# An antibody Fv against a Pseudidiomarina Fe-S metabolism associated domain-containing protein

The target was an Fe-S metabolism associated domain-containing protein from Pseudidiomarina.

Target sequence: MVYGKLNESDLLALQTAAQAQPQRLKFVIAQAANLPAFADALRVPANEVHGCEAQVWLVCSWQQKQMQLQLDSASRVVKGLLALIYQALHGATPAQVNAFDLDALLAALGLQDMVSVSRRNGLRAVVAAIQAQAMTS

Starting Fv, with VH and VL each numbered sequentially: VH: QVQLVQSGAEVKKPGASVKVSCKASGYTFKFFFMHWVRQAPGQGLEWMGYIFPFDGYTEYNQKFKDRVTMTRDTSTSTVYMELSSLRSEDTAVYYCARGTASPRENDYWGQGTLVTVSS VL: DVVMTQSPLSLPVTLGQPASISCRSSQSLVDVEGDIYLHWFQQRPGQSPRRLIYKLSNRDSGVPDRFSGSGSGTDFTLKISRVEAEDVGVYYCSQFLELPFTFGGGTKVEIK

In silico complex, binder last:
Amino acid sequence: MVYGKLNESDLLALQTAAQAQPQRLKFVIAQAANLPAFADALRVPANEVHGCEAQVWLVCSWQQKQMQLQLDSASRVVKGLLALIYQALHGATPAQVNAFDLDALLAALGLQDMVSVSRRNGLRAVVAAIQAQAMTS
Amino acid sequence: QVQLVQSGAEVKKPGASVKVSCKASGYTFKFFFMHWVRQAPGQGLEWMGYIFPFDGYTEYNQKFKDRVTMTRDTSTSTVYMELSSLRSEDTAVYYCARGTASPRENDYWGQGTLVTVSS
Amino acid sequence: DVVMTQSPLSLPVTLGQPASISCRSSQSLVDVEGDIYLHWFQQRPGQSPRRLIYKLSNRDSGVPDRFSGSGSGTDFTLKISRVEAEDVGVYYCSQFLELPFTFGGGTKVEIK
Repeated sequence: MVYGKLNESDLLALQTAAQAQPQRLKFVIAQAANLPAFADALRVPANEVHGCEAQVWLVCSWQQKQMQLQLDSASRVVKGLLALIYQALHGATPAQVNAFDLDALLAALGLQDMVSVSRRNGLRAVVAAIQAQAMTS
Repeated sequence: QVQLVQSGAEVKKPGASVKVSCKASGYTFKFFFMHWVRQAPGQGLEWMGYIFPFDGYTEYNQKFKDRVTMTRDTSTSTVYMELSSLRSEDTAVYYCARGTASPRENDYWGQGTLVTVSS
Repeated sequence: DVVMTQSPLSLPVTLGQPASISCRSSQSLVDVEGDIYLHWFQQRPGQSPRRLIYKLSNRDSGVPDRFSGSGSGTDFTLKISRVEAEDVGVYYCSQFLELPFTFGGGTKVEIK
């Protein structure tokens, strides 16, 4: 599967929640509540993702072979999309992180046309940064 | 000091192919999109496509979809643009550009590669 | 394709005087968050292009404050408050909202 640690039941629940929102943008913004608070001290240039149009901070680590993510953005839409990435990859194994396909997740949720090309490219850079951490162990 | 150094000028006949290289240095190559933009003599800029070197993801201007291929070699920090079935209208300077979505980082362009297509 | 139309095509100016370049898009460049994906590039004689302004009005690092961008969803302006000799060149607007990304035809700024 290419959805990180999201199984078929998790994916169905997200699809149902997305379909319940006639304005899919509101579904995305609502997902931001699922992103844990990000420590102010971690909003430093060293944690900023390069090549992202929106300002994005990322901290990755491993705990017992599971990815530990801290993510934040100043953009409300990007923050909501980061929350979807968080749900898929926080606590995921290296194999799940490496197989994760952001475009597939967005398509499965009906979001592929809602996000500008520039926003999607920025999120691709975020996923690449996460996957690079999985490759360095 | 970010640098993008392109391969040298080329002269081609109609129907041939050209492959232009762009070697990057001074930054983390695989995490930045690389664009290709061309400029015919005395003309404006035309976007051809981009590649994301981390995974090789590409998007091409549909005008070139069957004639352009962009690839990368992460071990040498180099991107390539290949344009096939050349016509005289393809005579142009071809630029690689590190396009960045970050407002905190400037763009950087290669020096350009003149490709001349003549019979 | 989003068509970007610039005017004038040629803009002779006197050193120290203002210059104003117009750009119009065939459709709105506003994204879902209200960001406007209109960029301005400068190409000095014999040089590669460089970005001056991103997302309507934001200057790139190292770009002098005499350059400013403004506009609305389809109608955009680049202003140079006091033209200097180094400002000679061709200026392009571009849209980076929708594929394929497209540029205007360019405006050549030259000193009278």

All structures and binding effects described here were predicted by computation, and none was measured.

## Variant 1: VH F54K and VH A101D

Computational scoring placed VH F54K with VH A101D far below the reference, which at this point was the starting design. VH F54, in CDR-H2, had rested against A128, Q131, A132 and M135 on a target helix, while VH A101, in CDR-H3, had made no persistent contact. The variant could not be positioned reliably on the target. A charged lysine was probably a poor match for that largely nonpolar patch, although the new aspartate may have contributed. Both mutations were discarded.

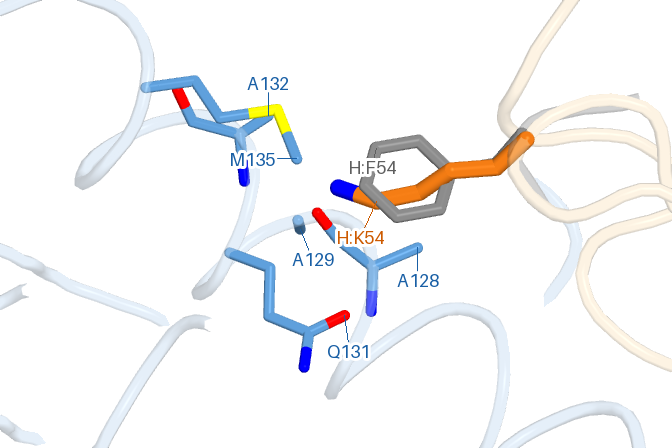
VH F54K near target A128, A129, Q131, A132 and M135, with the variant laid onto the earlier pose and the old side chain gray, the new one orange and target residues blue. Throughout, dashed lines are the polar contacts of just the one model drawn; the discussion ignores those that don't recur across predictions.

## Variant 2: VH F33V, VH D55S and VL F101M

If tested, the combination of VH F33V, VH D55S and VL F101M was expected to come out behind the reference. Valine at VH 33 still met target N121, but serine at VH 55 could not replace the salt bridge to target R124. Methionine at VL 101 gave up the phenylalanine's contact with target V117.

VH Y50 and VL F96 gained contact with V117, while VL Y37 lost its contact with target S118. The missing ion pair was a plausible cost, though not separable from the other changes. The reference stood.

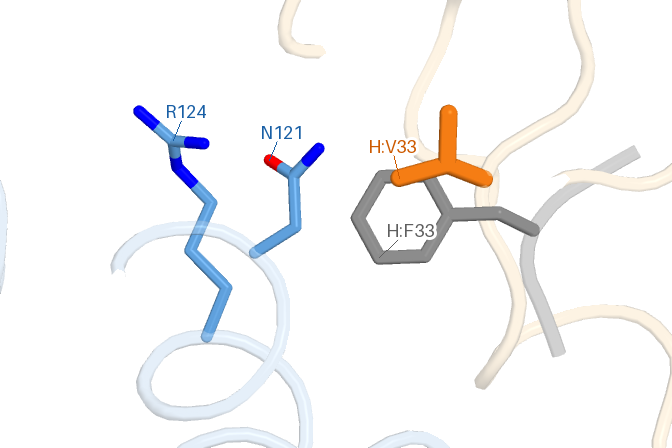
VH F33V with target N121 and R124.

## Variant 3: VH F54L

With VH F54L alone, the complex was predicted to form far less readily. The phenylalanine had covered target A128, Q131, A132 and M135, whereas the leucine variant had no dependable binding geometry. Since leucine is also nonpolar, hydrophobicity alone appeared insufficient. Small alanine side chains leave a shallow surface on a helix, which a broad, flat ring may cover better than a branched chain. VH F54 was retained.

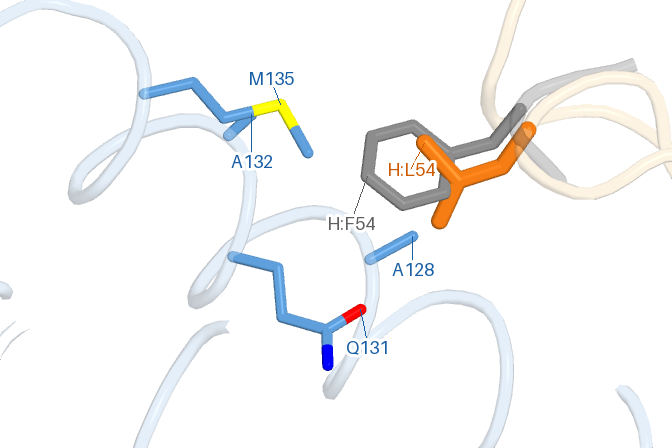
VH F54L, laid onto the earlier pose, with target A128, Q131, A132 and M135.

## Variant 4: VL L97V

The calculation put VL L97V far below the reference. This CDR-L3 leucine had only grazed target S116 and V117, yet the valine variant could not be placed with confidence. Such marginal contacts did not explain the result. Leucine may have supported the loop's shape in a way that the shorter, β-branched valine could not, and it was kept.

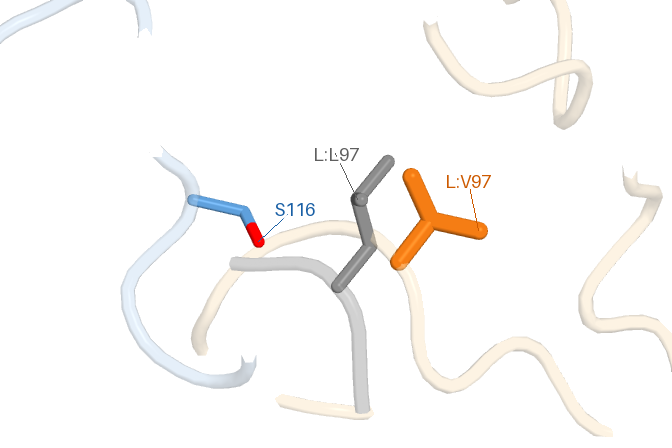
VL L97V beside target S116.

## Variant 5: VH Y57F

In a test, VH Y57F was expected to finish ahead of the reference. Tyrosine and phenylalanine both lay against target R124, so the contacts offered no clear reason for the gain. An aromatic face suits the long side chain and flat charged group of arginine, and the hydroxyl appeared dispensable for that purpose. This variant became the reference.

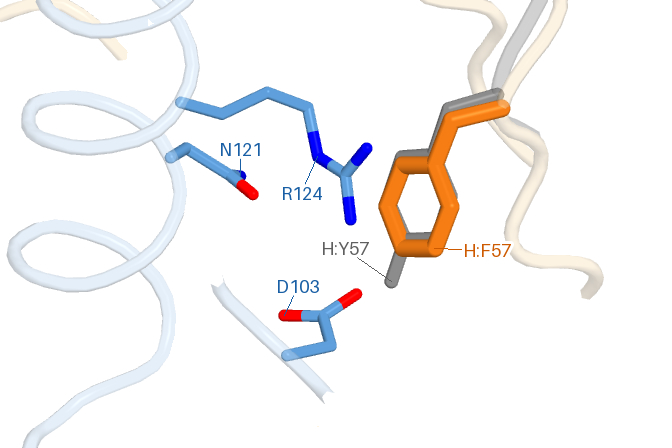
VH Y57F with target D103, N121 and R124.

## Variant 6: VH E105D

After VH E105D, the modelled complex formed far less readily. The CDR-H3 glutamate had leaned on target H50 and hydrogen-bonded to the backbone of target G51. Aspartate made a hydrogen bond to H50 but no longer reached G51.

Elsewhere, VH F31 gained contact with target A129 and VH F33 with target R124, but the salt bridge from VH D55 to R124 disappeared. Because the charge was unchanged, reach was the likely issue: losing one methylene seemed to disturb the fit well beyond this loop. The mutation was dropped.

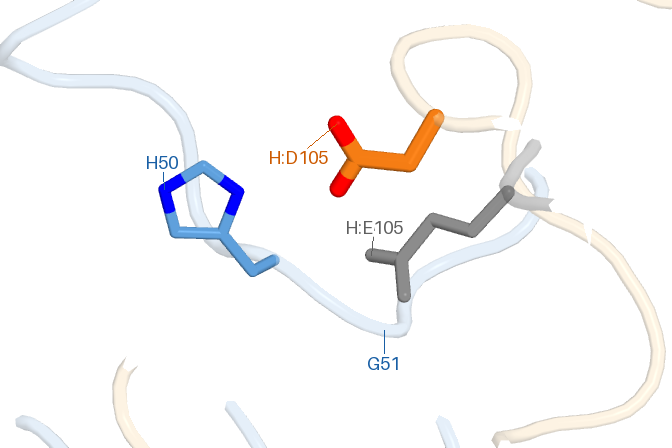
VH E105D with target H50 and G51.

## Variant 7: VH F52V, VH F57G and VL L97G

Predicted binding for VH F52V, VH F57G and VL L97G together fell far below that of the reference. VH F52 had spanned target R124, A125 and A128, VH F57 had flanked R124, and VL L97 had brushed target S116 and V117. No credible arrangement of the complex emerged.

Removing two rings probably stripped much of the cover from the target helix. However, shortening VL L97 had already been very costly by itself, so the loss could not be assigned to the rings. None of these mutations was kept.

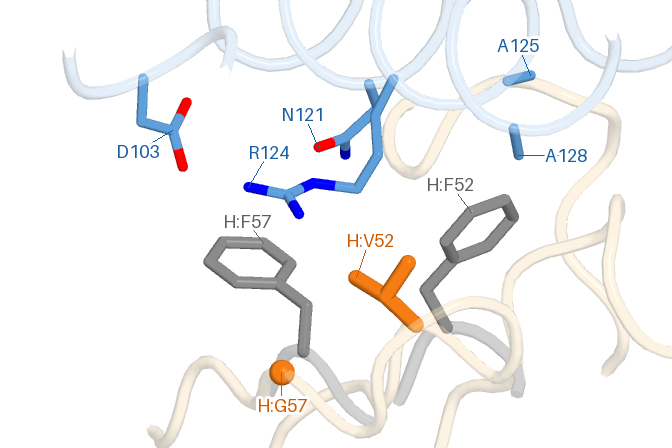
VH F52V and VH F57G, laid onto the earlier pose, with target D103, N121, R124, A125 and A128.

## Variant 8: VH Y50H, VH F57Y and VL Y37K

Were VH Y50H, VH F57Y and VL Y37K tested together, they were expected to come out about level with the reference. Histidine at VH 50 lost the tyrosine's hydrogen bond to target N121 and only skimmed that residue. The restored VH Y57 stayed against target R124.

In CDR-L1, VL Y37 had hydrogen-bonded to target E53 and pressed against both E53 and S118. Lysine instead formed a salt bridge with E53 and a hydrogen bond with S118. VH R104 gained a hydrogen bond to the E53 backbone, but VL D31 now sat near that like-charged glutamate, and VL D35 lost its salt bridge to target R119. Gains and losses may have cancelled, and the reference was unchanged.

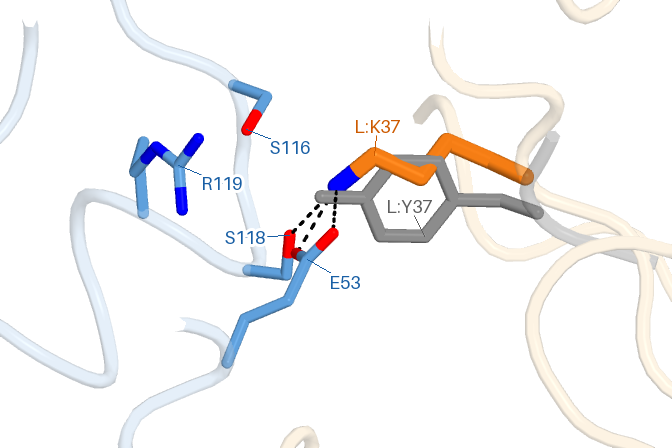
VL Y37K with target E53, S116, S118 and R119.

## Variant 9: VH K30L, VH F57Y and VL V32I

With VH K30L, VH F57Y and VL V32I, the complex was predicted to form more readily. Neither residue at VH 30 held a lasting target contact, and either ring at VH 57 lay against target R124. The clearest difference was at VL 32, where valine had only just reached target L25 and M114, and isoleucine settled against M114.

The extra carbon may have improved this nonpolar contact, though no variant isolated it. The return to tyrosine was an unlikely source of the gain, given variant 5. All three mutations entered the new reference.

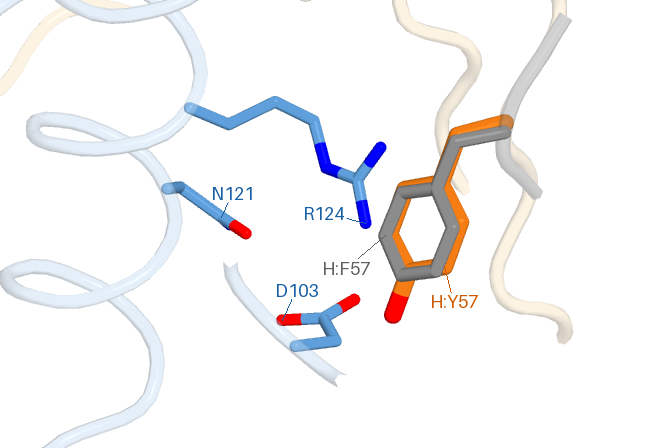
VH F57Y with target D103, N121 and R124.

## Variant 10: VH F52Y and VH R104P

Scoring of the modelled complex placed VH F52Y with VH R104P below the reference. Tyrosine at VH 52 kept contact with target R124 and A128 but lost A125. VH R104 had formed a salt bridge with target E48 and lain along E48 and Q55, whereas proline made only a glancing contact with target E53.

Proline both removes the charge and restricts the backbone, so it could have weakened the hold of CDR-H3 on this acidic loop. VH F54 gained contact with target M135, and VL D35 no longer sat close to the like charge of E53, but these changes did not compensate. Both mutations were set aside.

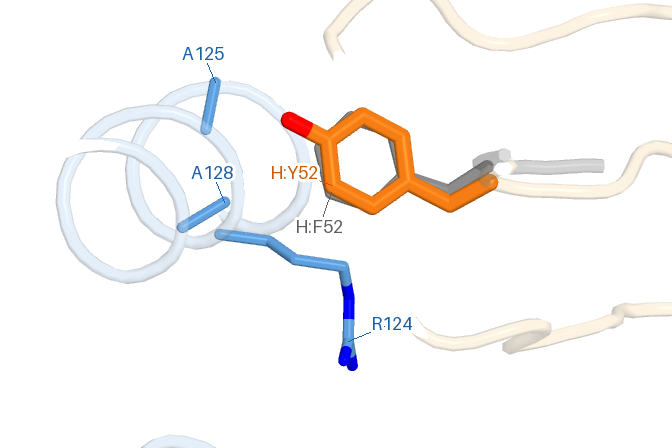
VH F52Y with target R124, A125 and A128.

## Variant 11: VL F101Y

On testing, VL F101Y was expected to run roughly even with the reference. Phenylalanine had sat against target V117, while tyrosine made only faint contact with V117 and N121. The unfavorable approach of VL D35 to target E53 also vanished, perhaps offsetting the looser fit. The hydroxyl brought no evident benefit and was not adopted.

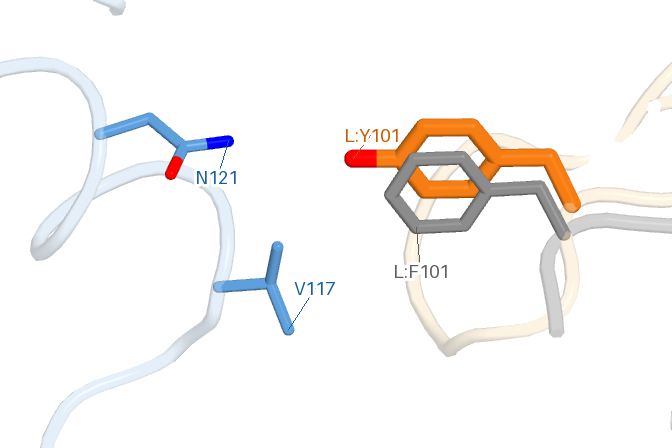
VL F101Y with target V117 and N121.

## Variant 12: VH F54M, VH D55Y and VL F96S

Once VH F54M, VH D55Y and VL F96S were introduced, the complex was computed to form far less readily. Methionine at VH 54 left target A128, Q131 and A132 and ended up at the fringe of target H50. Tyrosine at VH 55 lay on target A128 and A129, without the former salt bridge to R124. Serine at VL 96 only grazed target V117 and S118, and the backbone hydrogen bond from this position to S118 was gone.

VH F31 also lost target A128 and A132, although VH Y50 gained contact with target N121 and VL E33 with target R119. The pattern suggested that the Fv had shifted on the target, consistent with the earlier sensitivity of VH 54. The reference remained in place.

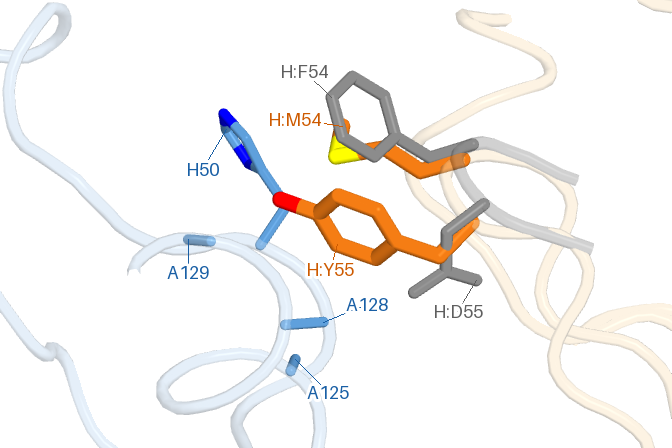
VH F54M and VH D55Y with target H50, A125, A128 and A129, the earlier binder being laid onto the new pose.

## Variant 13: VH G99L and VL D35N

The prediction placed VH G99L with VL D35N above the reference. VL D35 had formed a salt bridge with target R119 but also lay near the negative charge of target E53. Neutral asparagine touched both only lightly, giving up the attraction along with the repulsion.

VH 99 made no consistent target contact as either glycine or leucine. Nearby, however, VH S102 gained contact with target G51 and VH R104 hydrogen-bonded to the backbone of target C52, while VH F54 reached target M135. Leucine may have steadied CDR-H3, or charge relief may have let it settle closer. The two effects were not separated, and both mutations were carried forward.

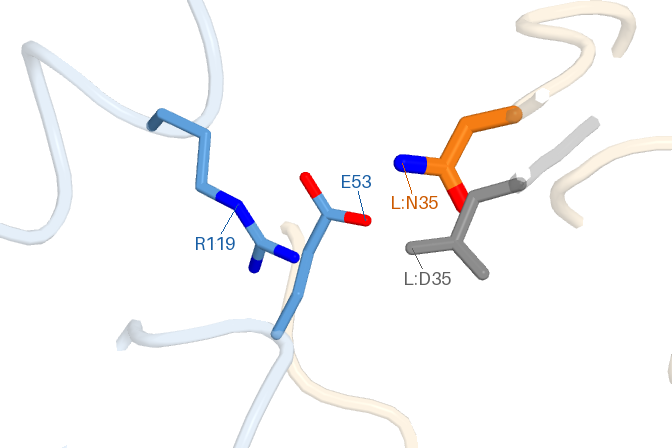
VL D35N with target E53 and R119.

## Variant 14: VL L99F and VL F101R

If put to a test, VL L99F with VL F101R was expected to come out about equal to the reference. Phenylalanine at VL 99 made fuller contact with target V117 than leucine had, while arginine at VL 101 lost that contact. VL F96 also met V117, and VH F33 and VH Y50 gained packing against target R124 and N121, respectively. Neighboring rings apparently took over the covering of V117 without a net gain, and the reference was kept.

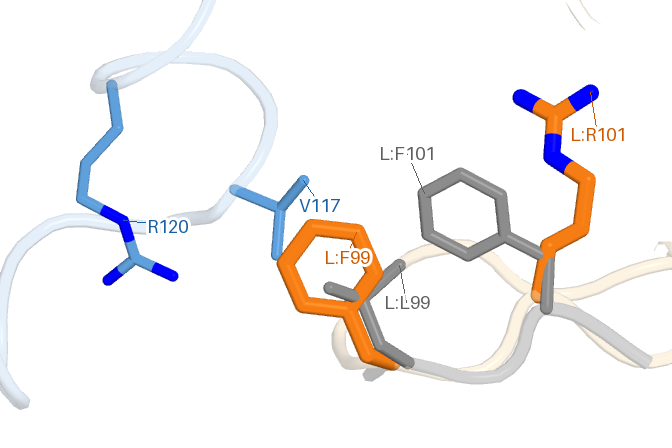
VL L99F and VL F101R with target V117 and R120.

## The final design and what the target favored

Variant 13 was the best design overall, with a confidently modelled interface and predicted binding far better than that of the start. It differed from the starting Fv by VH K30L, VH G99L, VL V32I and VL D35N.

Final Fv: VH: QVQLVQSGAEVKKPGASVKVSCKASGYTFLFFFMHWVRQAPGQGLEWMGYIFPFDGYTEYNQKFKDRVTMTRDTSTSTVYMELSSLRSEDTAVYYCARLTASPRENDYWGQGTLVTVSS VL: DVVMTQSPLSLPVTLGQPASISCRSSQSLVDIEGNIYLHWFQQRPGQSPRRLIYKLSNRDSGVPDRFSGSGSGTDFTLKISRVEAEDVGVYYCSQFLELPFTFGGGTKVEIK

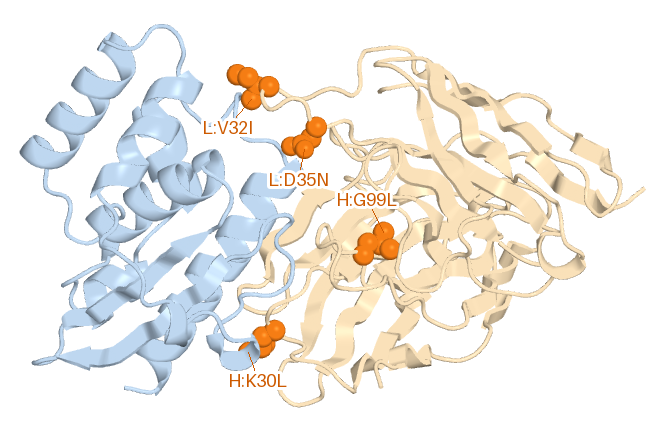
The whole final complex, with the target pale blue, the binder pale orange and side chains that differ from the start shown as orange spheres.

The predictions favored aromatic cover for the target helix from N121 to M135, supplied by VH F31, F33, F52 and F54. The case was clearest for VH F54, since every variant that replaced it fared far worse. Target R124 was served by an acid at VH 55 and a ring at VH 57, with phenylalanine preferred in the one direct comparison, while VH Y50 hydrogen-bonded to target N121.

The target loop from H50 to Q55 favored long polar side chains able to reach its backbone, namely VH E105 and VH R104. Target E53 was met by VL Y37 and the positive VL K55, and target R119 by the acidic VL E33. Between those opposite charges, the best design carried a neutral residue at VL 35. Target V117 suited a nonpolar partner, though that could come from more than one CDR-L3 position.

The predictions argued most clearly against replacing the ring at VH 54 and against shortening VH E105 or VL L97, even conservatively. Less certainly, they disfavored removing the charges at VH 55 and VH 104.